Nanobody substitutions against a YCII-related domain-containing protein

The nanobody covers a patch of the YCII-related domain-containing protein where arginine-rich helices meet largely hydrophobic strands.

Target sequence: MKFLLLIHNNPEALDGLTPEQRRALVGGREVAERIRQLRDSGELVTVLALHDPSQSKTVQVVGGTPVISDRPFLETKEFLAGGLVVEVTTPERALEIAAEIPYAAVQRIEVRPIRDFEAEALADLDLDLGQ

Starting nanobody: QVQLVESGGGLVQAGGSLRLSCAASGSISGFGDLGWYRQAPGKQRELVAVIAWLGDIKYADSVEGRSTISSDNAKNTVYLQLSSLKPEDTAVYYCNAVDLLLFSGRPPENYWGQGTQVTVSS

In silico complex, binder last:
Amino acid sequence: MKFLLLIHNNPEALDGLTPEQRRALVGGREVAERIRQLRDSGELVTVLALHDPSQSKTVQVVGGTPVISDRPFLETKEFLAGGLVVEVTTPERALEIAAEIPYAAVQRIEVRPIRDFEAEALADLDLDLGQ
Amino acid sequence: QVQLVESGGGLVQAGGSLRLSCAASGSISGFGDLGWYRQAPGKQRELVAVIAWLGDIKYADSVEGRSTISSDNAKNTVYLQLSSLKPEDTAVYYCNAVDLLLFSGRPPENYWGQGTQVTVSS
């Protein structure tokens, strides 16, 4: 089973911390070490670390015409900072992984299952009457 | 702050070998990338070898097959073994450690040593 761990960064949750305290809780070496442990256990599929949202663009098609904007997608101070894809045997393990990342002490990690289109297609062919 | 101090440089004949050491003032186990760079007079600093943050090792083409990078987390030390040295390897060699600052939205932070001179005589 694959899960996406959505890594959100709220700069306001860090108010009043020294730069050293912020590094210990949000980013840097301790977070990298936990991700390395997931690689060693075979549970890590991929890591995505994003640039600052000021580098984001939004694209929408309006009346058949693409419209590109430099505006942030959301009007919150919280931003998507990255993601982890993990492969685990139970949903509870995905939650445990998220809780073990030091980042979770001061920020929120969203854990969402990734669809397996092939497995879903095979289940439809089995004609499950419990639909 | 982590401080990096290189040692093991010196004068060596072509075909010889050297082992460079980089002692860190604190733990290296949590850094992202750990690497060695070099700069010859009048040239830009260039990569020699790096242990990437997920453990992959990369070498510059110019030293591949003639160099080995390693680390000892217990001693907080990064090593570069150079063999079959050429006059073209003459440079100041710098240790580098990178704090990736994952999920901060900020660029990585680099830590550098002051360098150690390697001189290869013909």

Initially, binder Phe103 in CDR3 lies among target Ile7, Val31, Ile35 and their neighbors, while binder Trp53 in CDR2 rests on target Ala32, Ile35 and Val47. Numbering is sequential along each chain, and all substitutions are in the binder. Every structure and outcome here is computed, and none has been tested experimentally. Each mutant is compared with its parent, the best design so far.

1. What does S29Y do in CDR1? It is predicted to be harmless, with no advantage, and is not kept. Binder Ser29 only grazes target Glu33, whereas the larger tyrosine lies against target Arg29 and Glu30. Added contact does not always improve a design.

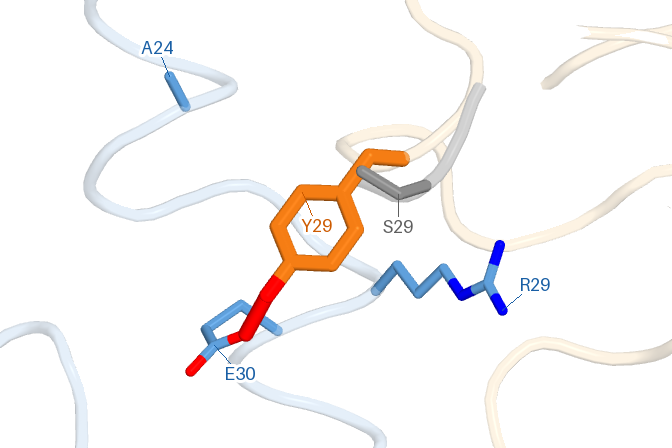
S29Y near target Ala24, Arg29 and Glu30, with the old binder overlaid on the new pose, the old side chain gray, the new orange and target residues blue. Only one of the repeated predictions is pictured each time, with dashes for its possible hydrogen bonds; a bond that most other predictions lack is treated as absent in the text.

2. How do G30L, G55D and E109D fare together? The mutant ranks worse. Binder Leu30 meets target Arg29 and binder Asp55 pairs with target Arg39, but the shorter acid at 109 loses its salt bridge to target Arg23. That loss, or replacing flexible glycines, may outweigh the gains.

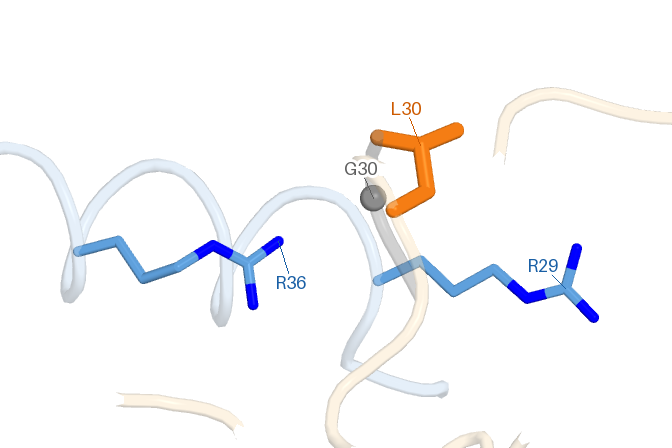
G30L with target Arg29 and Arg36.

3. What follows from S29V with F103K? The mutant is far less likely to bind, by the model, and cannot be placed reliably on the target. Lysine brings a charge where binder Phe103 fills a hydrophobic pocket, a plausible cause, although the valine may contribute.

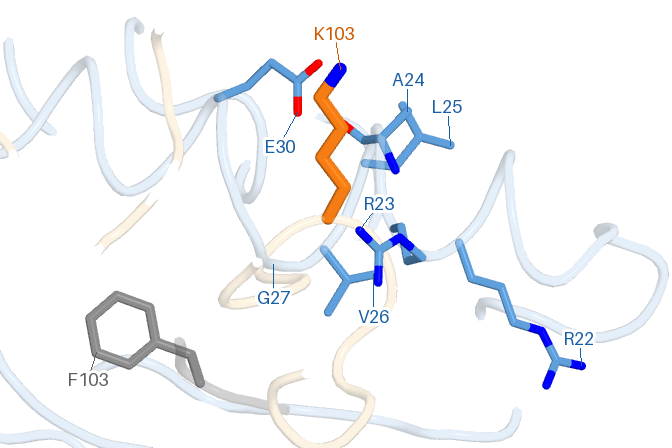
F103K overlaid on the parent's pose, with target Arg22, Arg23, Val26 and Gly27.

4. Does F31W change the outlook? It ranks about level, and the parent stays. Tryptophan keeps the backbone hydrogen bond to target Arg36 but gives up phenylalanine's contact with target Arg29, suggesting that this contact is dispensable.

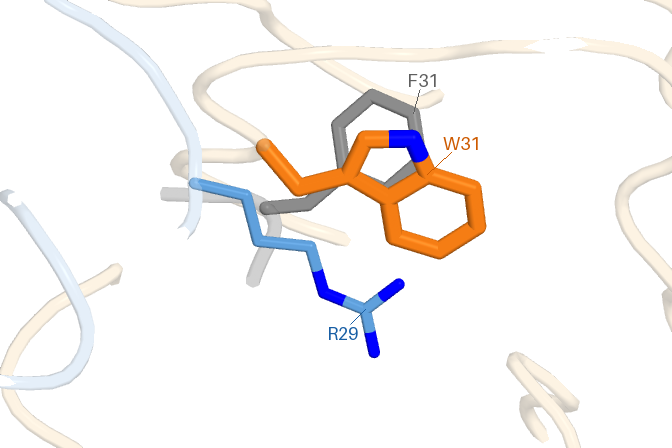
F31W beside target Arg29.

5. What happens with W53L, L101A and F103G? The combination is computed to be highly unfavorable, and no dependable binding position emerges. All three side chains shrink, removing bulk that rests on target Ile35, Val47, Arg23 and the pocket around Ile7. Lost packing probably explains this, but the individual effects cannot be separated.

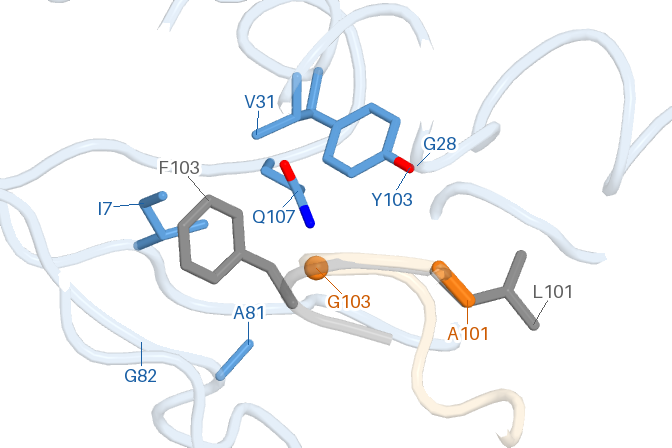
F103G and L101A with target Ile7, Val31, Ala81 and Tyr103.

6. Where do G30Q, F103L and S104L leave the design? It ranks worse. The binder shifts, its Gln30 hydrogen-bonding to target Arg23 and its Leu104 meeting target Arg22. Binder Leu103 still reaches target Ile7 but loses Val31 and Ile35, so it may fill the pocket less well than a ring.

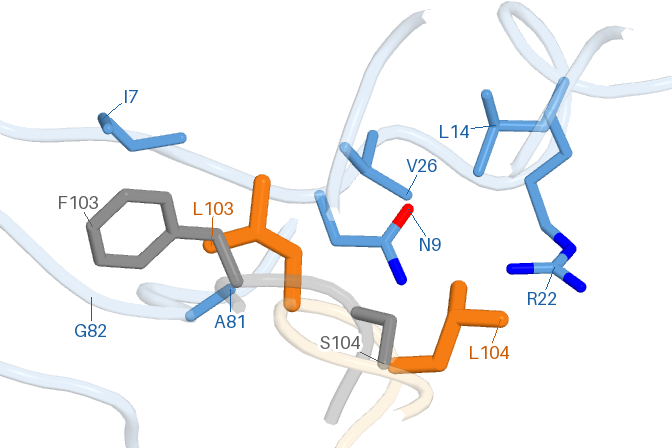
F103L and S104L with target Ile7, Asn9, Arg22 and Val26.

7. What do S29Y, F31S and N110T do together? They are predicted to be helpful, and this mutant becomes the parent. Binder Ser31 settles against target Gly28, while binder Gly30 and Phe103 gain backbone hydrogen bonds to target Arg36 and Val26, respectively. Position 110 has no lasting contact before or after. Since S29Y alone is neutral, a smaller residue at 31 may let CDR1 seat better, though its effect is not isolated.

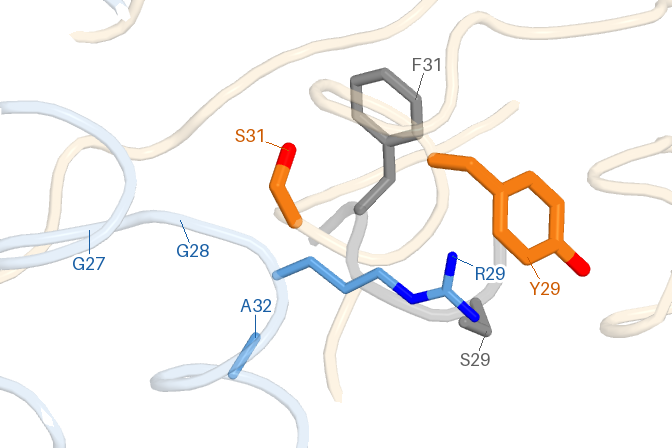
F31S and S29Y with target Gly27, Gly28, Arg29 and Ala32.

8. How about L101I, L102A and G105R? This mutant ranks far worse. Binder Arg105 forms a salt bridge with target Asp52 in place of glycine's backbone hydrogen bond. Target Arg23 loses close contact with binder position 101 and its pairing with binder Glu109, while binder Ala102 offers less hydrophobic surface. The new charge pair apparently cannot compensate.

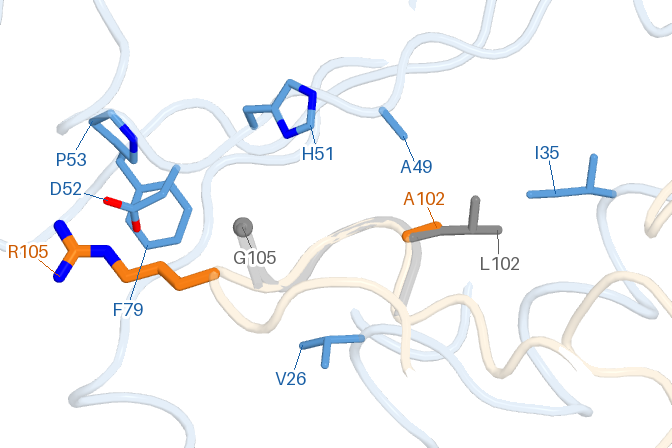
G105R and L102A with target Val26, Ala49, Asp52 and Phe79.

9. What is the effect of G105A? It is computed to be favorable and is carried forward. Alanine retains the backbone hydrogen bond to target Asp52 and adds contact with target Phe79, probably filling a small gap with its methyl group. Binder Leu102 now reaches target Val31, and target Arg23 gains a hydrogen bond with binder Ser31 while losing binder Glu109.

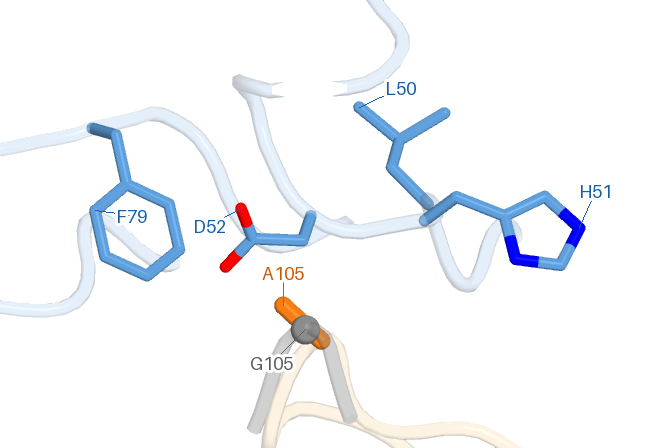
G105A with target Leu50, His51, Asp52 and Phe79.

10. Does I28V matter? The ranking hardly moves, so the parent stays. Both side chains only brush target Arg23, which may explain the tolerance, even though binder Trp53 loses contact with target Ala32.

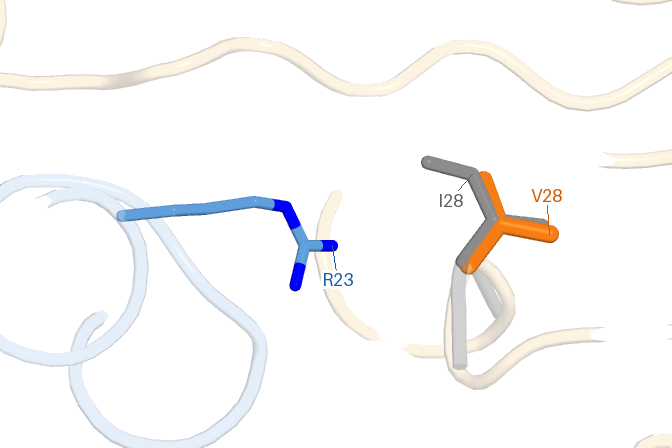
I28V beside target Arg23.

11. What does A52L do in CDR2? It is predicted to be neutral and is not kept. Neither alanine nor leucine holds a contact with the target, so the extra bulk seems to add nothing to the interface.

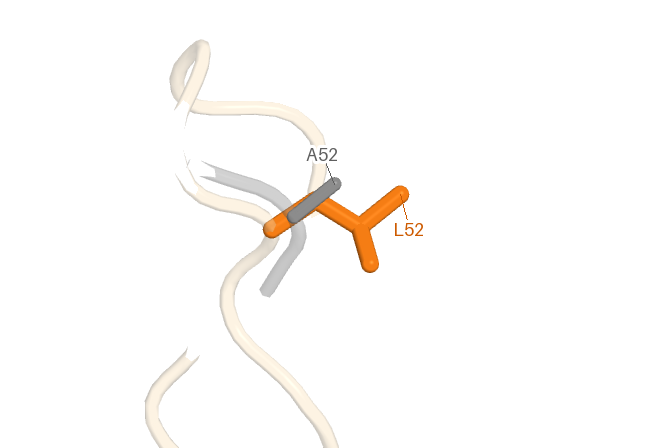
A52L, with no target residue close enough to draw.

12. How does L102D fare? By the model, binding becomes much less likely. Binder Leu102 lies against target Val31 and Ala32, whereas aspartate merely skims target Val26. This lone substitution suggests that the hydrophobic helix face poorly accommodates a charged group that must shed water to approach it.

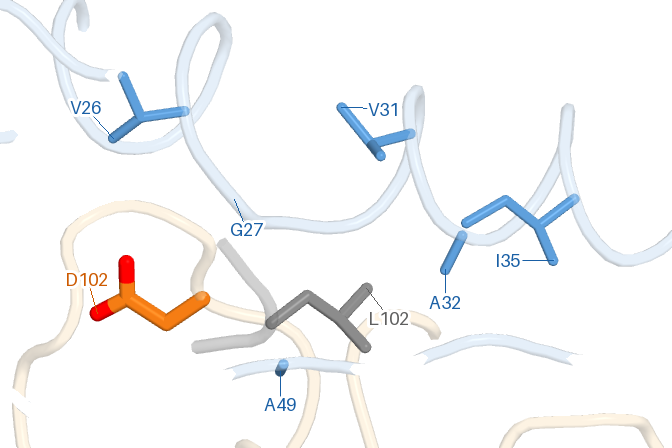
L102D with target Val26, Val31, Ala32 and Ile35.

13. What comes of Y29D, L102F and A105G? Together they are predicted to be very harmful. Binder Phe102 still touches target Val31 and Ala32, but binder Gly105 gives up target Phe79. Binder Asp29 lies against target Arg29, which loses its hydrogen bonds to framework Asn73 and Asn76, and binder Asp56 parts from target Arg39. Undoing G105A probably accounts for some of the decline.

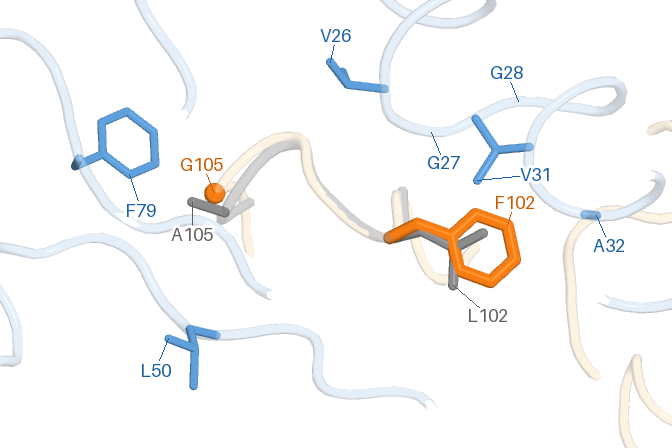
L102F and A105G with target Gly27, Val31, Ala32 and Phe79.

14. How do L101H and A105M compare with the parent? They rank worse. Histidine loses leucine's contact with target Arg23. Methionine spreads across target Asn9, Pro53, Phe79 and Ala81 but lacks the backbone hydrogen bond to target Asp52. As with arginine, a long side chain at 105 may displace the backbone.

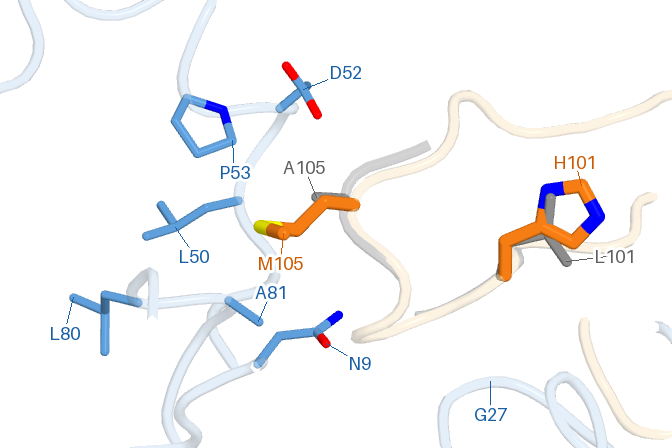
A105M and L101H with target Asn9, Gly27, Asp52 and Pro53.

15. What does Y29R bring? It is computed to be strongly unfavorable. The binder's new arginine sits near target Arg36, suggesting repulsion between positive charges. Backbone hydrogen bonds to target Arg29, Val26 and Asp52 disappear, although binder Glu109 regains its salt bridge to target Arg23.

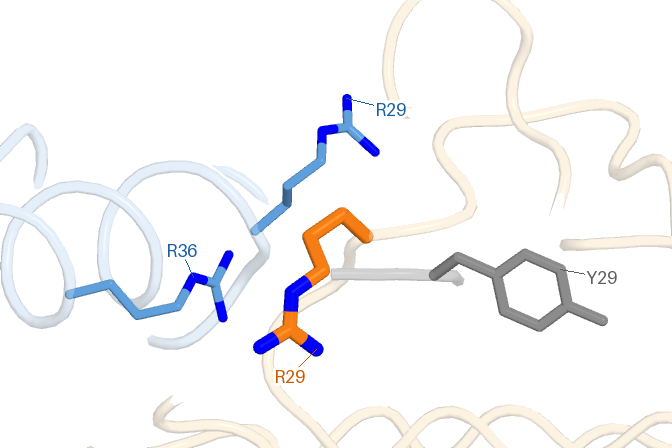
Y29R with target Arg29 and Arg36.

16. What happens with S31G and P108A? The mutant ranks better, and both substitutions are kept. Glycine gives up serine's hydrogen bond to target Arg23, and binder Asp56 loses target Arg39, but binder Phe103 and Ser104 close against target Val26. Position 108 has no stable contact either way. Greater loop freedom may improve the fit, though neither substitution can be credited alone.

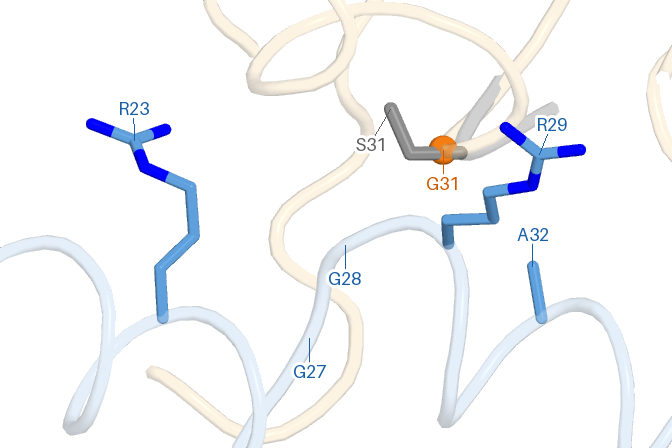
S31G with target Arg23, Gly28, Arg29 and Ala32.

Mutant 16 is the best overall. It carries S29Y, F31G, G105A, P108A and N110T, ranks far better than the start and has a confidently predicted interface.

Final nanobody: QVQLVESGGGLVQAGGSLRLSCAASGSIYGGGDLGWYRQAPGKQRELVAVIAWLGDIKYADSVEGRSTISSDNAKNTVYLQLSSLKPEDTAVYYCNAVDLLLFSARPAETYWGQGTQVTVSS

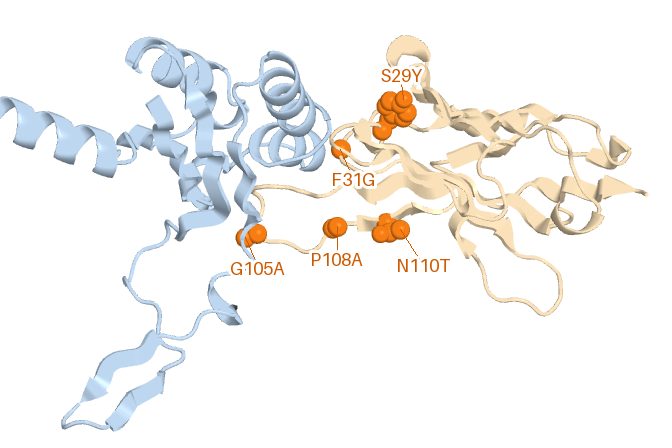
The final complex, with the target pale blue, the binder pale orange and side chains that differ from the start as orange spheres.

Against this target, the predictions favor a hydrophobic CDR3 core: an aromatic Phe103 in the pocket lined by target Ile7, Val26, Val31 and Ile35, a nonpolar Leu102 against target Val31, and a small Ala105 that touches target Phe79 while preserving the backbone bond to target Asp52. Binder Trp53 and Leu101 extend the packing, though neither is tested alone.

Around that core, the favored design meets the target's arginines with acidic Asp99 and Glu109, framework asparagines and backbone hydrogen bonds, and it keeps binder position 31 small. The predictions argue against charge at binder positions 102 and 103, a smaller residue at 103, long side chains at 105, and a positive charge at 29 beside the target's arginines.